# Fitting a helical minibinder to a frog ADP-ribosylation factor

The starting design is a 66-residue minibinder that lays two helices against the strands, loops and helices of its target, an ADP-ribosylation factor from Anura.

Starting design: NRYAEIILDAIEEAREMYESAAEYLREEYEEGEMSYEEYRREFEFARRFFSRIFVHLSYQLLEELQ

Target: MGTLVSRVQGLCGRSHPRKASIVIIGPHGSGKTTLLYRLKLNKAVETIPTPTYIVETLIFEDIILLVWDVSLGAMGGPLKKHFLEGRQGFLYVVDSTDSETFSDARDELFYNINLDLPFIVLANKQDLDGACSPSELVDHLKLDTLRARKWDVCGCSGITGEGVHEALEKLCKMIAEAEKQ

The predicted pose of the binder on its target:
Amino acid sequence: MGTLVSRVQGLCGRSHPRKASIVIIGPHGSGKTTLLYRLKLNKAVETIPTPTYIVETLIFEDIILLVWDVSLGAMGGPLKKHFLEGRQGFLYVVDSTDSETFSDARDELFYNINLDLPFIVLANKQDLDGACSPSELVDHLKLDTLRARKWDVCGCSGITGEGVHEALEKLCKMIAEAEKQ
Amino acid sequence: NRYAEIILDAIEEAREMYESAAEYLREEYEEGEMSYEEYRREFEFARRFFSRIFVHLSYQLLEELQ
Repeated sequence: MGTLVSRVQGLCGRSHPRKASIVIIGPHGSGKTTLLYRLKLNKAVETIPTPTYIVETLIFEDIILLVWDVSLGAMGGPLKKHFLEGRQGFLYVVDSTDSETFSDARDELFYNINLDLPFIVLANKQDLDGACSPSELVDHLKLDTLRARKWDVCGCSGITGEGVHEALEKLCKMIAEAEKQ
Repeated sequence: NRYAEIILDAIEEAREMYESAAEYLREEYEEGEMSYEEYRREFEFARRFFSRIFVHLSYQLLEELQ
């Protein structure tokens, strides 16, 4: 009986990526940078919001992940499309307590990013009162209407670390499945 | 040092991405898909974007090699 990692690798054969480039995106203040450093350092780090972008390298279960924490609003349309098409997947981070950002997040996912990439919406800040549940966020973002895209929603907290590792593991599996085609 | 090698790989990938972005923008301008003013703005953004990434990764590398 192998480990969970061994079983995932066995399902993908040699198609499991040894290197993958992903991007972390989402509304300002959603906690993108905190989540990035939770993934990199496996601990809570108080961060000051960075101006526009960070790139970090991660080792996750024998995969080298290059993670881009960028402000897509600063890129012009042609460069933005070129940049995103070079990625293998993304994490879309939403502050679950800030419903004022939900309509803009939906519009961004449907109209501004509209790529055939696997993605996971991170319902962040589940440790706070008033956090919208992941299933409620699916409804707010109308994600169930995205029949042709590979998506999921995971609840998480960058502060406590809950759900973060599991979400990345799931995204990596979705990327590996997409590369079989 | 394994982490240093990973950071060096990231620097190399970032360099390749910059070169690809610069070439893409040049082709779009030469094919008439963007104005000269739009090309200049996008190119300057790409240059600043990747320059800051190179600085950031260089600091990560130096810290790892200490």

The binder's first helix runs from target I59 past K19 and R87 to H82. Its second covers a largely nonpolar patch that includes target Y53, V55, W68 and M75. Every structure and binding effect described here is predicted by computation, not measured. Each design is made from, and compared with, the best so far, called the template.

## R2F and F49M

Binder R2, in the first helix, rests on target I59, while F49, in the second, lies against target Y53, W68, V70 and M75. What do R2F and F49M do together?

The pair is predicted to be advantageous and enters the template. F2 only grazes I59, and M49 keeps the old partners except W68. Elsewhere, binder D9 gains a salt bridge with target K19, and binder L25 and F45 reach target L79 and Y53, respectively. A flexible methionine may let its neighbors settle, but neither change is tested alone here.

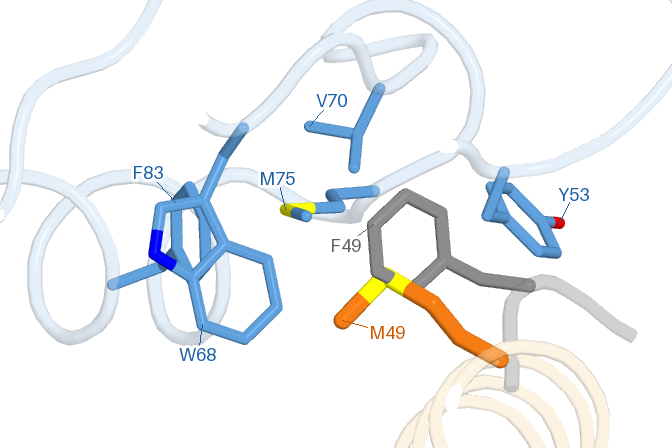
F49M, with the old side chain in gray, the new one in orange, and target Y53, W68, V70, M75 and F83 in blue. Only one of the repeated predictions is pictured each time, with dashes for its possible hydrogen bonds; a bond that most other predictions lack is treated as absent in the text.

## F2D and F45L

Binder F2 brushes target I59, and F45, in the second helix, sits against target Y53, A74 and M75. How does a design with F2D and F45L fare?

It is expected to be a weaker binder, and it cannot be placed reliably on the target. A charge near I59, the loss of the ring at position 45, or both could be responsible.

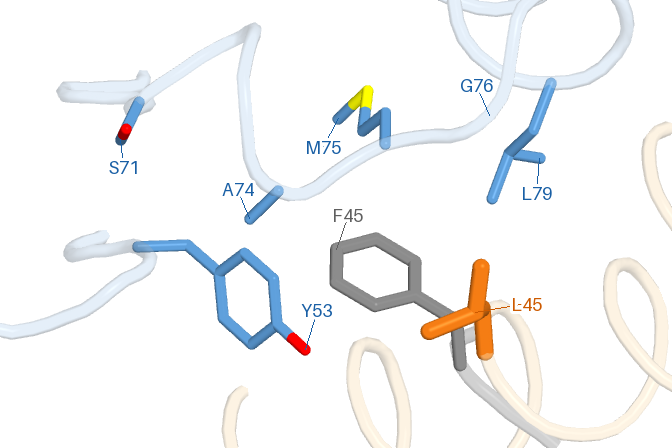
F45L beside target Y53, A74, M75 and L79.

## F45Y

What if F45Y adds a hydroxyl to the binder ring that meets target Y53, A74 and M75?

The change is predicted to be tolerated, with no clear gain, so the template keeps F45. Tyrosine holds the same partners, touches target L79 and hydrogen bonds to the backbone of target S71. That bond may only repay the cost of taking the hydroxyl out of water.

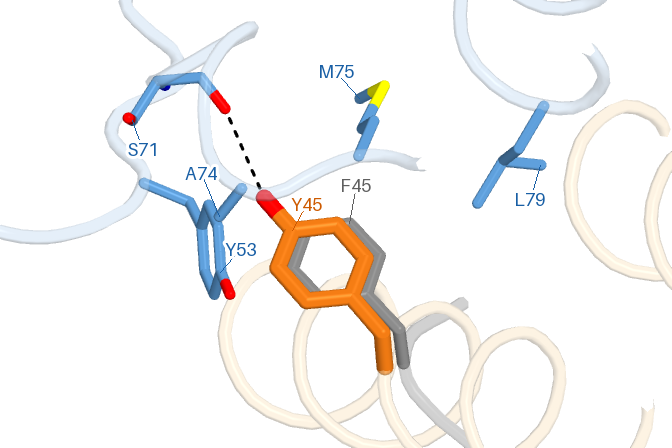
F45Y among target Y53, S71, A74, M75 and L79.

## F45R

F45R replaces the same ring, next to target Y53, A74 and M75, with a long, positively charged side chain. How does the interface respond?

The modelled interface deteriorates, and no dependable binding arrangement emerges. Since tyrosine is accepted here, the site probably prefers an uncharged aromatic ring.

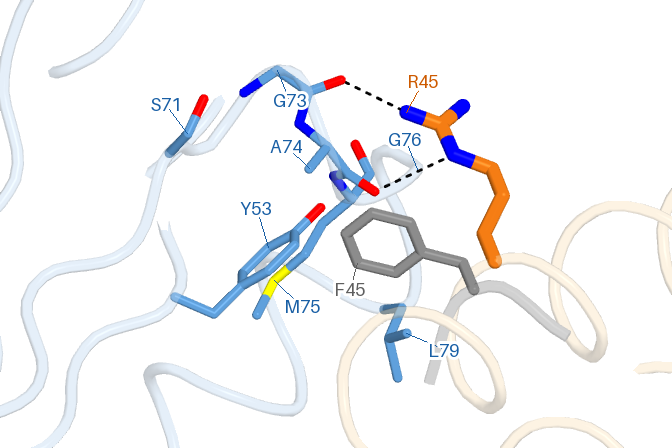
F45R with target Y53, A74, M75, G76 and L79.

## M49E

Binder M49 nestles among target Y53, V70 and M75. What follows from M49E?

This change is predicted to be severely damaging, leaving the binder's position uncertain. Glutamate is close to methionine in length, but burying its charge among these nonpolar groups is likely to be costly.

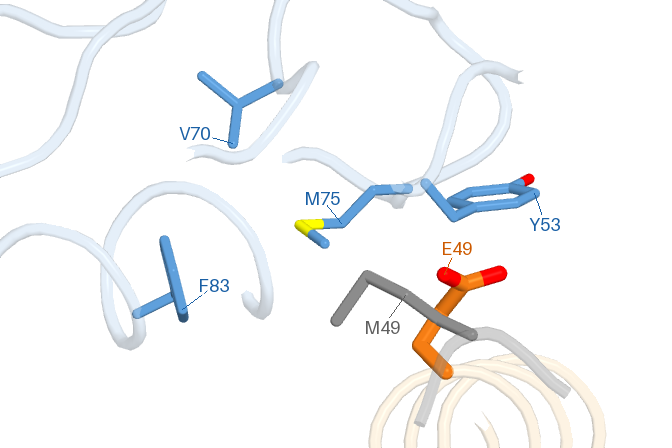
M49E near target Y53, V70, M75 and F83.

## I6T and Y24N

Toward opposite ends of the first helix, binder I6 touches target T57, I59 and I64, and binder Y24 touches target P78 and H82. What is the effect of I6T with Y24N?

The pair is expected to hurt, and the calculation finds no convincing placement. Both changes put smaller, polar side chains where nonpolar surface made contact, so either could explain the loss.

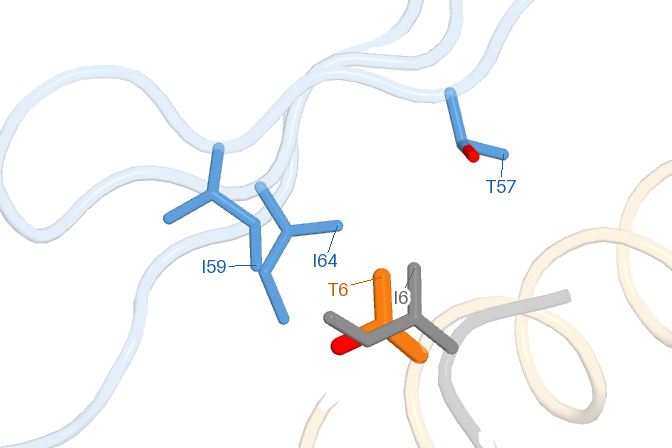
I6T beside target T57, I59 and I64.

## I53G

Binder I53, in the second helix, presses against target Y53, V55 and W68. What happens when I53G removes its side chain?

The removal is predicted to be tolerated, leaving the design about level with the template, which keeps I53. Glycine hardly reaches V55, but binder A14 and M49 now touch W68, and M49 gains a backbone hydrogen bond with target Y53. These contacts may make up for the missing side chain.

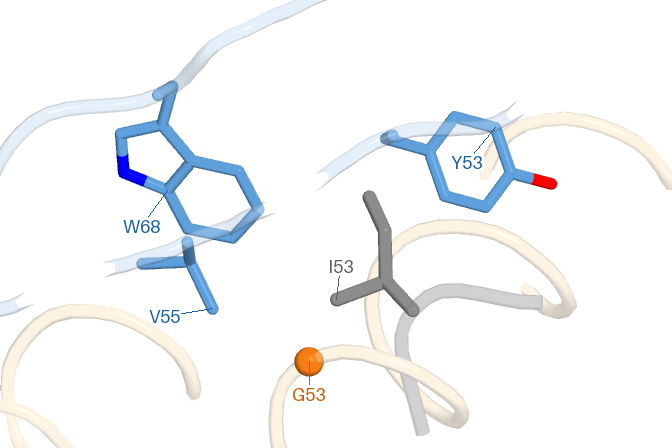
I53G facing target Y53, V55 and W68.

## M49F and Y59R

Binder M49 contacts target Y53, V70 and M75, whereas binder Y59, farther along the second helix, has no lasting target partner. How do M49F and Y59R compare with the template?

They are disfavored by the calculation. F49 adds target W68 and F83 to its partners, and R59 makes no steady contact. However, binder L25 loses target L79 and binder F45 loses target Y53, contacts that arrived with R2F and F49M. The ring may crowd its neighbors, though Y59R could also contribute.

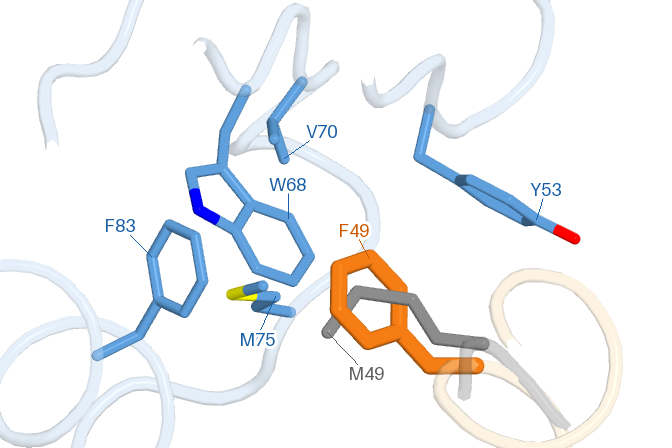
M49F among target Y53, W68, V70, M75 and F83.

## I53R

What does I53R do where the binder's isoleucine meets target Y53, V55 and W68?

The design is expected to be a much weaker binder, with no trustworthy fit to the target. Because glycine is tolerated, the likely problem is arginine's bulk and charge more than the absence of isoleucine.

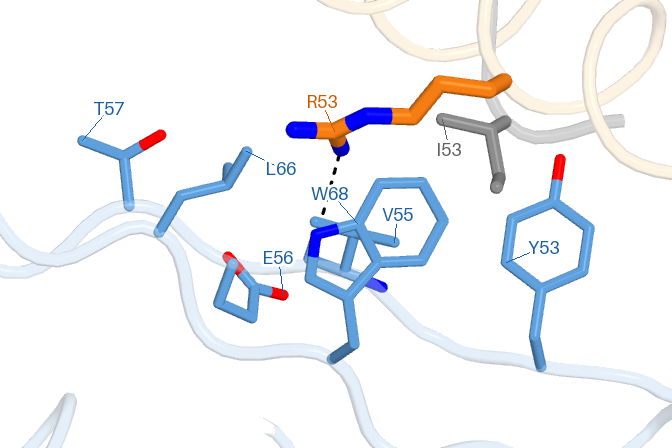
I53R with target Y53, V55, E56, T57, L66 and W68.

## M17E

Binder M17, midway along the first helix, leans on target W68, F83 and R87. How does M17E turn out?

The modelled interface improves greatly, and E17 joins the template. It still touches W68 and now forms a salt bridge with R87, while binder E13 gains one with target K19. Unlike position 49, this site offers glutamate a positive partner, which probably explains the contrast.

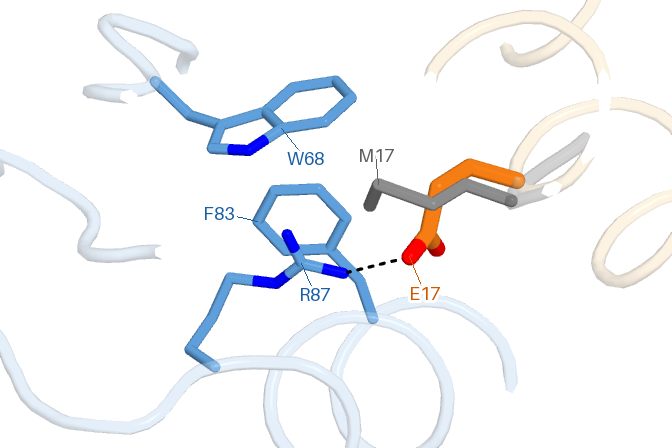
M17E next to target W68, F83 and R87.

## Y24F

Binder Y24 lies against target P78 and H82. What comes of removing its hydroxyl with Y24F?

The change is expected to help and is carried forward. The ring keeps both partners. Binder F2 gains target L11 and binder S20 adds a backbone hydrogen bond with H82, while binder F45 loses a contact with target L79. A small shift of the helix may be involved, as the ring's own contacts do not explain the gain.

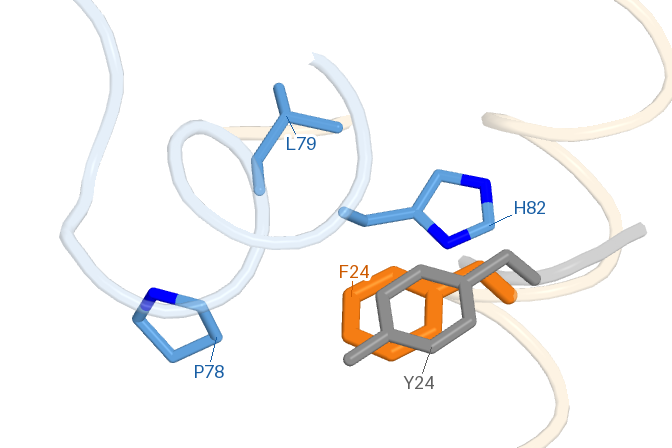
Y24F beside target P78, L79 and H82.

## F2L and F24Y

Binder F2 now sits among target R7, V8, L11 and I59, and F24 rests on target P78 and H82. Where do F2L and F24Y lead?

Together they are predicted to be damaging. Y24 keeps its partners, but L2 has no stable contact. Binder D9 loses target L4, and binder F45 regains target L79. Leucine may fill the site poorly, although undoing Y24F could itself account for the decline.

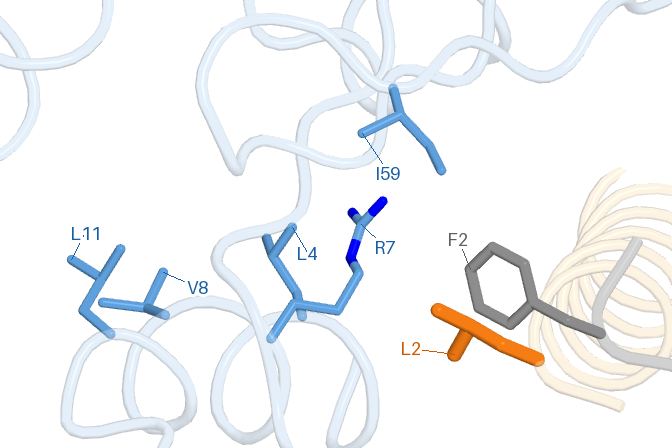
F2L near target L4, R7, V8, L11 and I59.

## F24Y and M49L

With binder F24 on target P78 and H82, and M49 on target Y53, V70 and M75, what results from F24Y plus M49L?

The modelled interface deteriorates sharply. Y24 holds its contacts and binder F45 regains target L79, but L49 retains only Y53. Farther away, binder F2 loses target L11 and I59, and binder I6 loses target T57. Branched leucine may lack methionine's reach, though its share of the loss is not isolated.

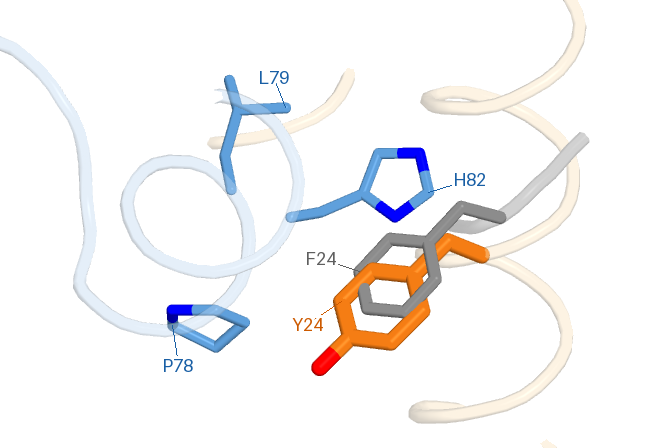
F24Y with target P78, L79 and H82.

## F2R

F2R restores the starting residue where the binder's ring meets target R7, V8, L11 and I59. What does the calculation make of it?

It disfavors the change. R2 finds no steady partner and binder D9 loses target L4, although binder Y3 gains a hydrogen bond to target K40. This single change supports a role for F2, plausibly because a nonpolar patch beside positive R7 suits a ring better than another positive charge.

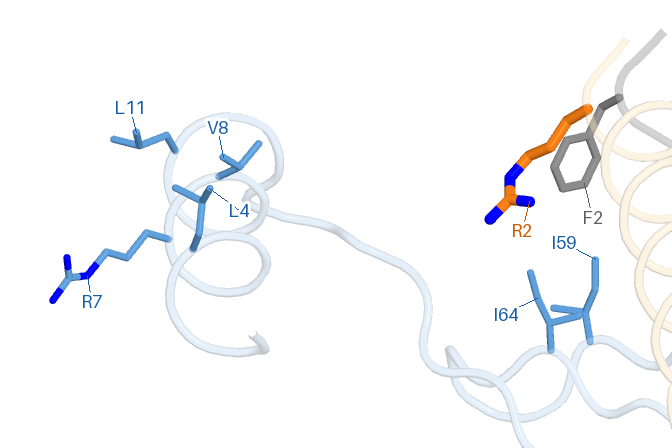
F2R among target L4, R7, V8, L11, I59 and I64.

## A10V

Binder A10, in the first helix, only skims target T57 and L66. What does the larger side chain of A10V bring?

A weaker binder is expected. Valine settles against T57, but binder S20 loses its backbone hydrogen bond with target H82. The branched side chain may nudge the helix out of place, and valine also suits helices less well than alanine.

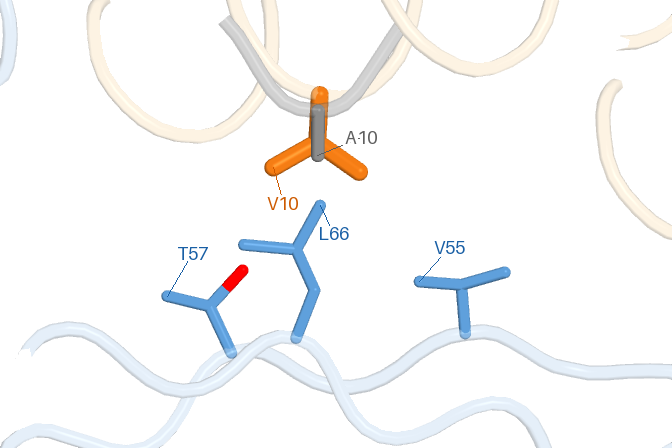
A10V facing target V55, T57 and L66.

## What this target wants from a binder

The best design overall carries R2F, M17E, Y24F and F49M. It is expected to be a much stronger binder than the start, and its interface is predicted with confidence.

Final design: NFYAEIILDAIEEAREEYESAAEFLREEYEEGEMSYEEYRREFEFARRMFSRIFVHLSYQLLEELQ

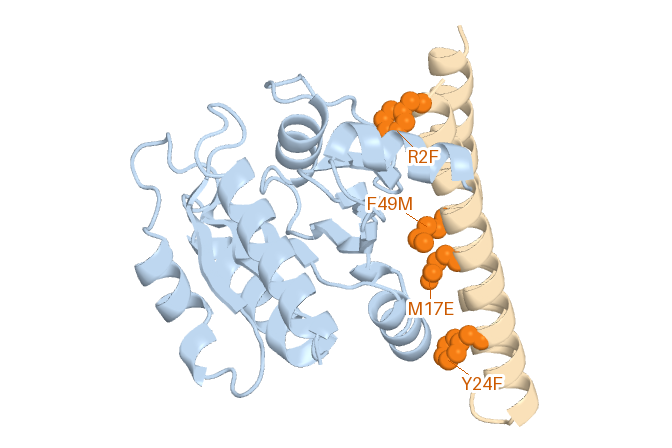
The final complex, with the target in pale blue, the binder in pale orange, and side chains that differ from the start as orange spheres.

On the binder's first helix, the predictions favor glutamate at position 17 to pair with target R87. They also favor phenylalanine at 2, against target R7, V8, L11 and I59, and at 24, against target P78 and H82. Position 10 does better with alanine than with valine.

On the second helix, they favor phenylalanine or tyrosine at 45 and, less certainly, flexible methionine at 49, both covering target Y53 and M75. Binder position 53 accepts isoleucine or glycine. The predictions argue against charge on this nonpolar face, whether arginine at 45 or 53 or glutamate at 49. Charge appears most useful where the target offers an opposite one.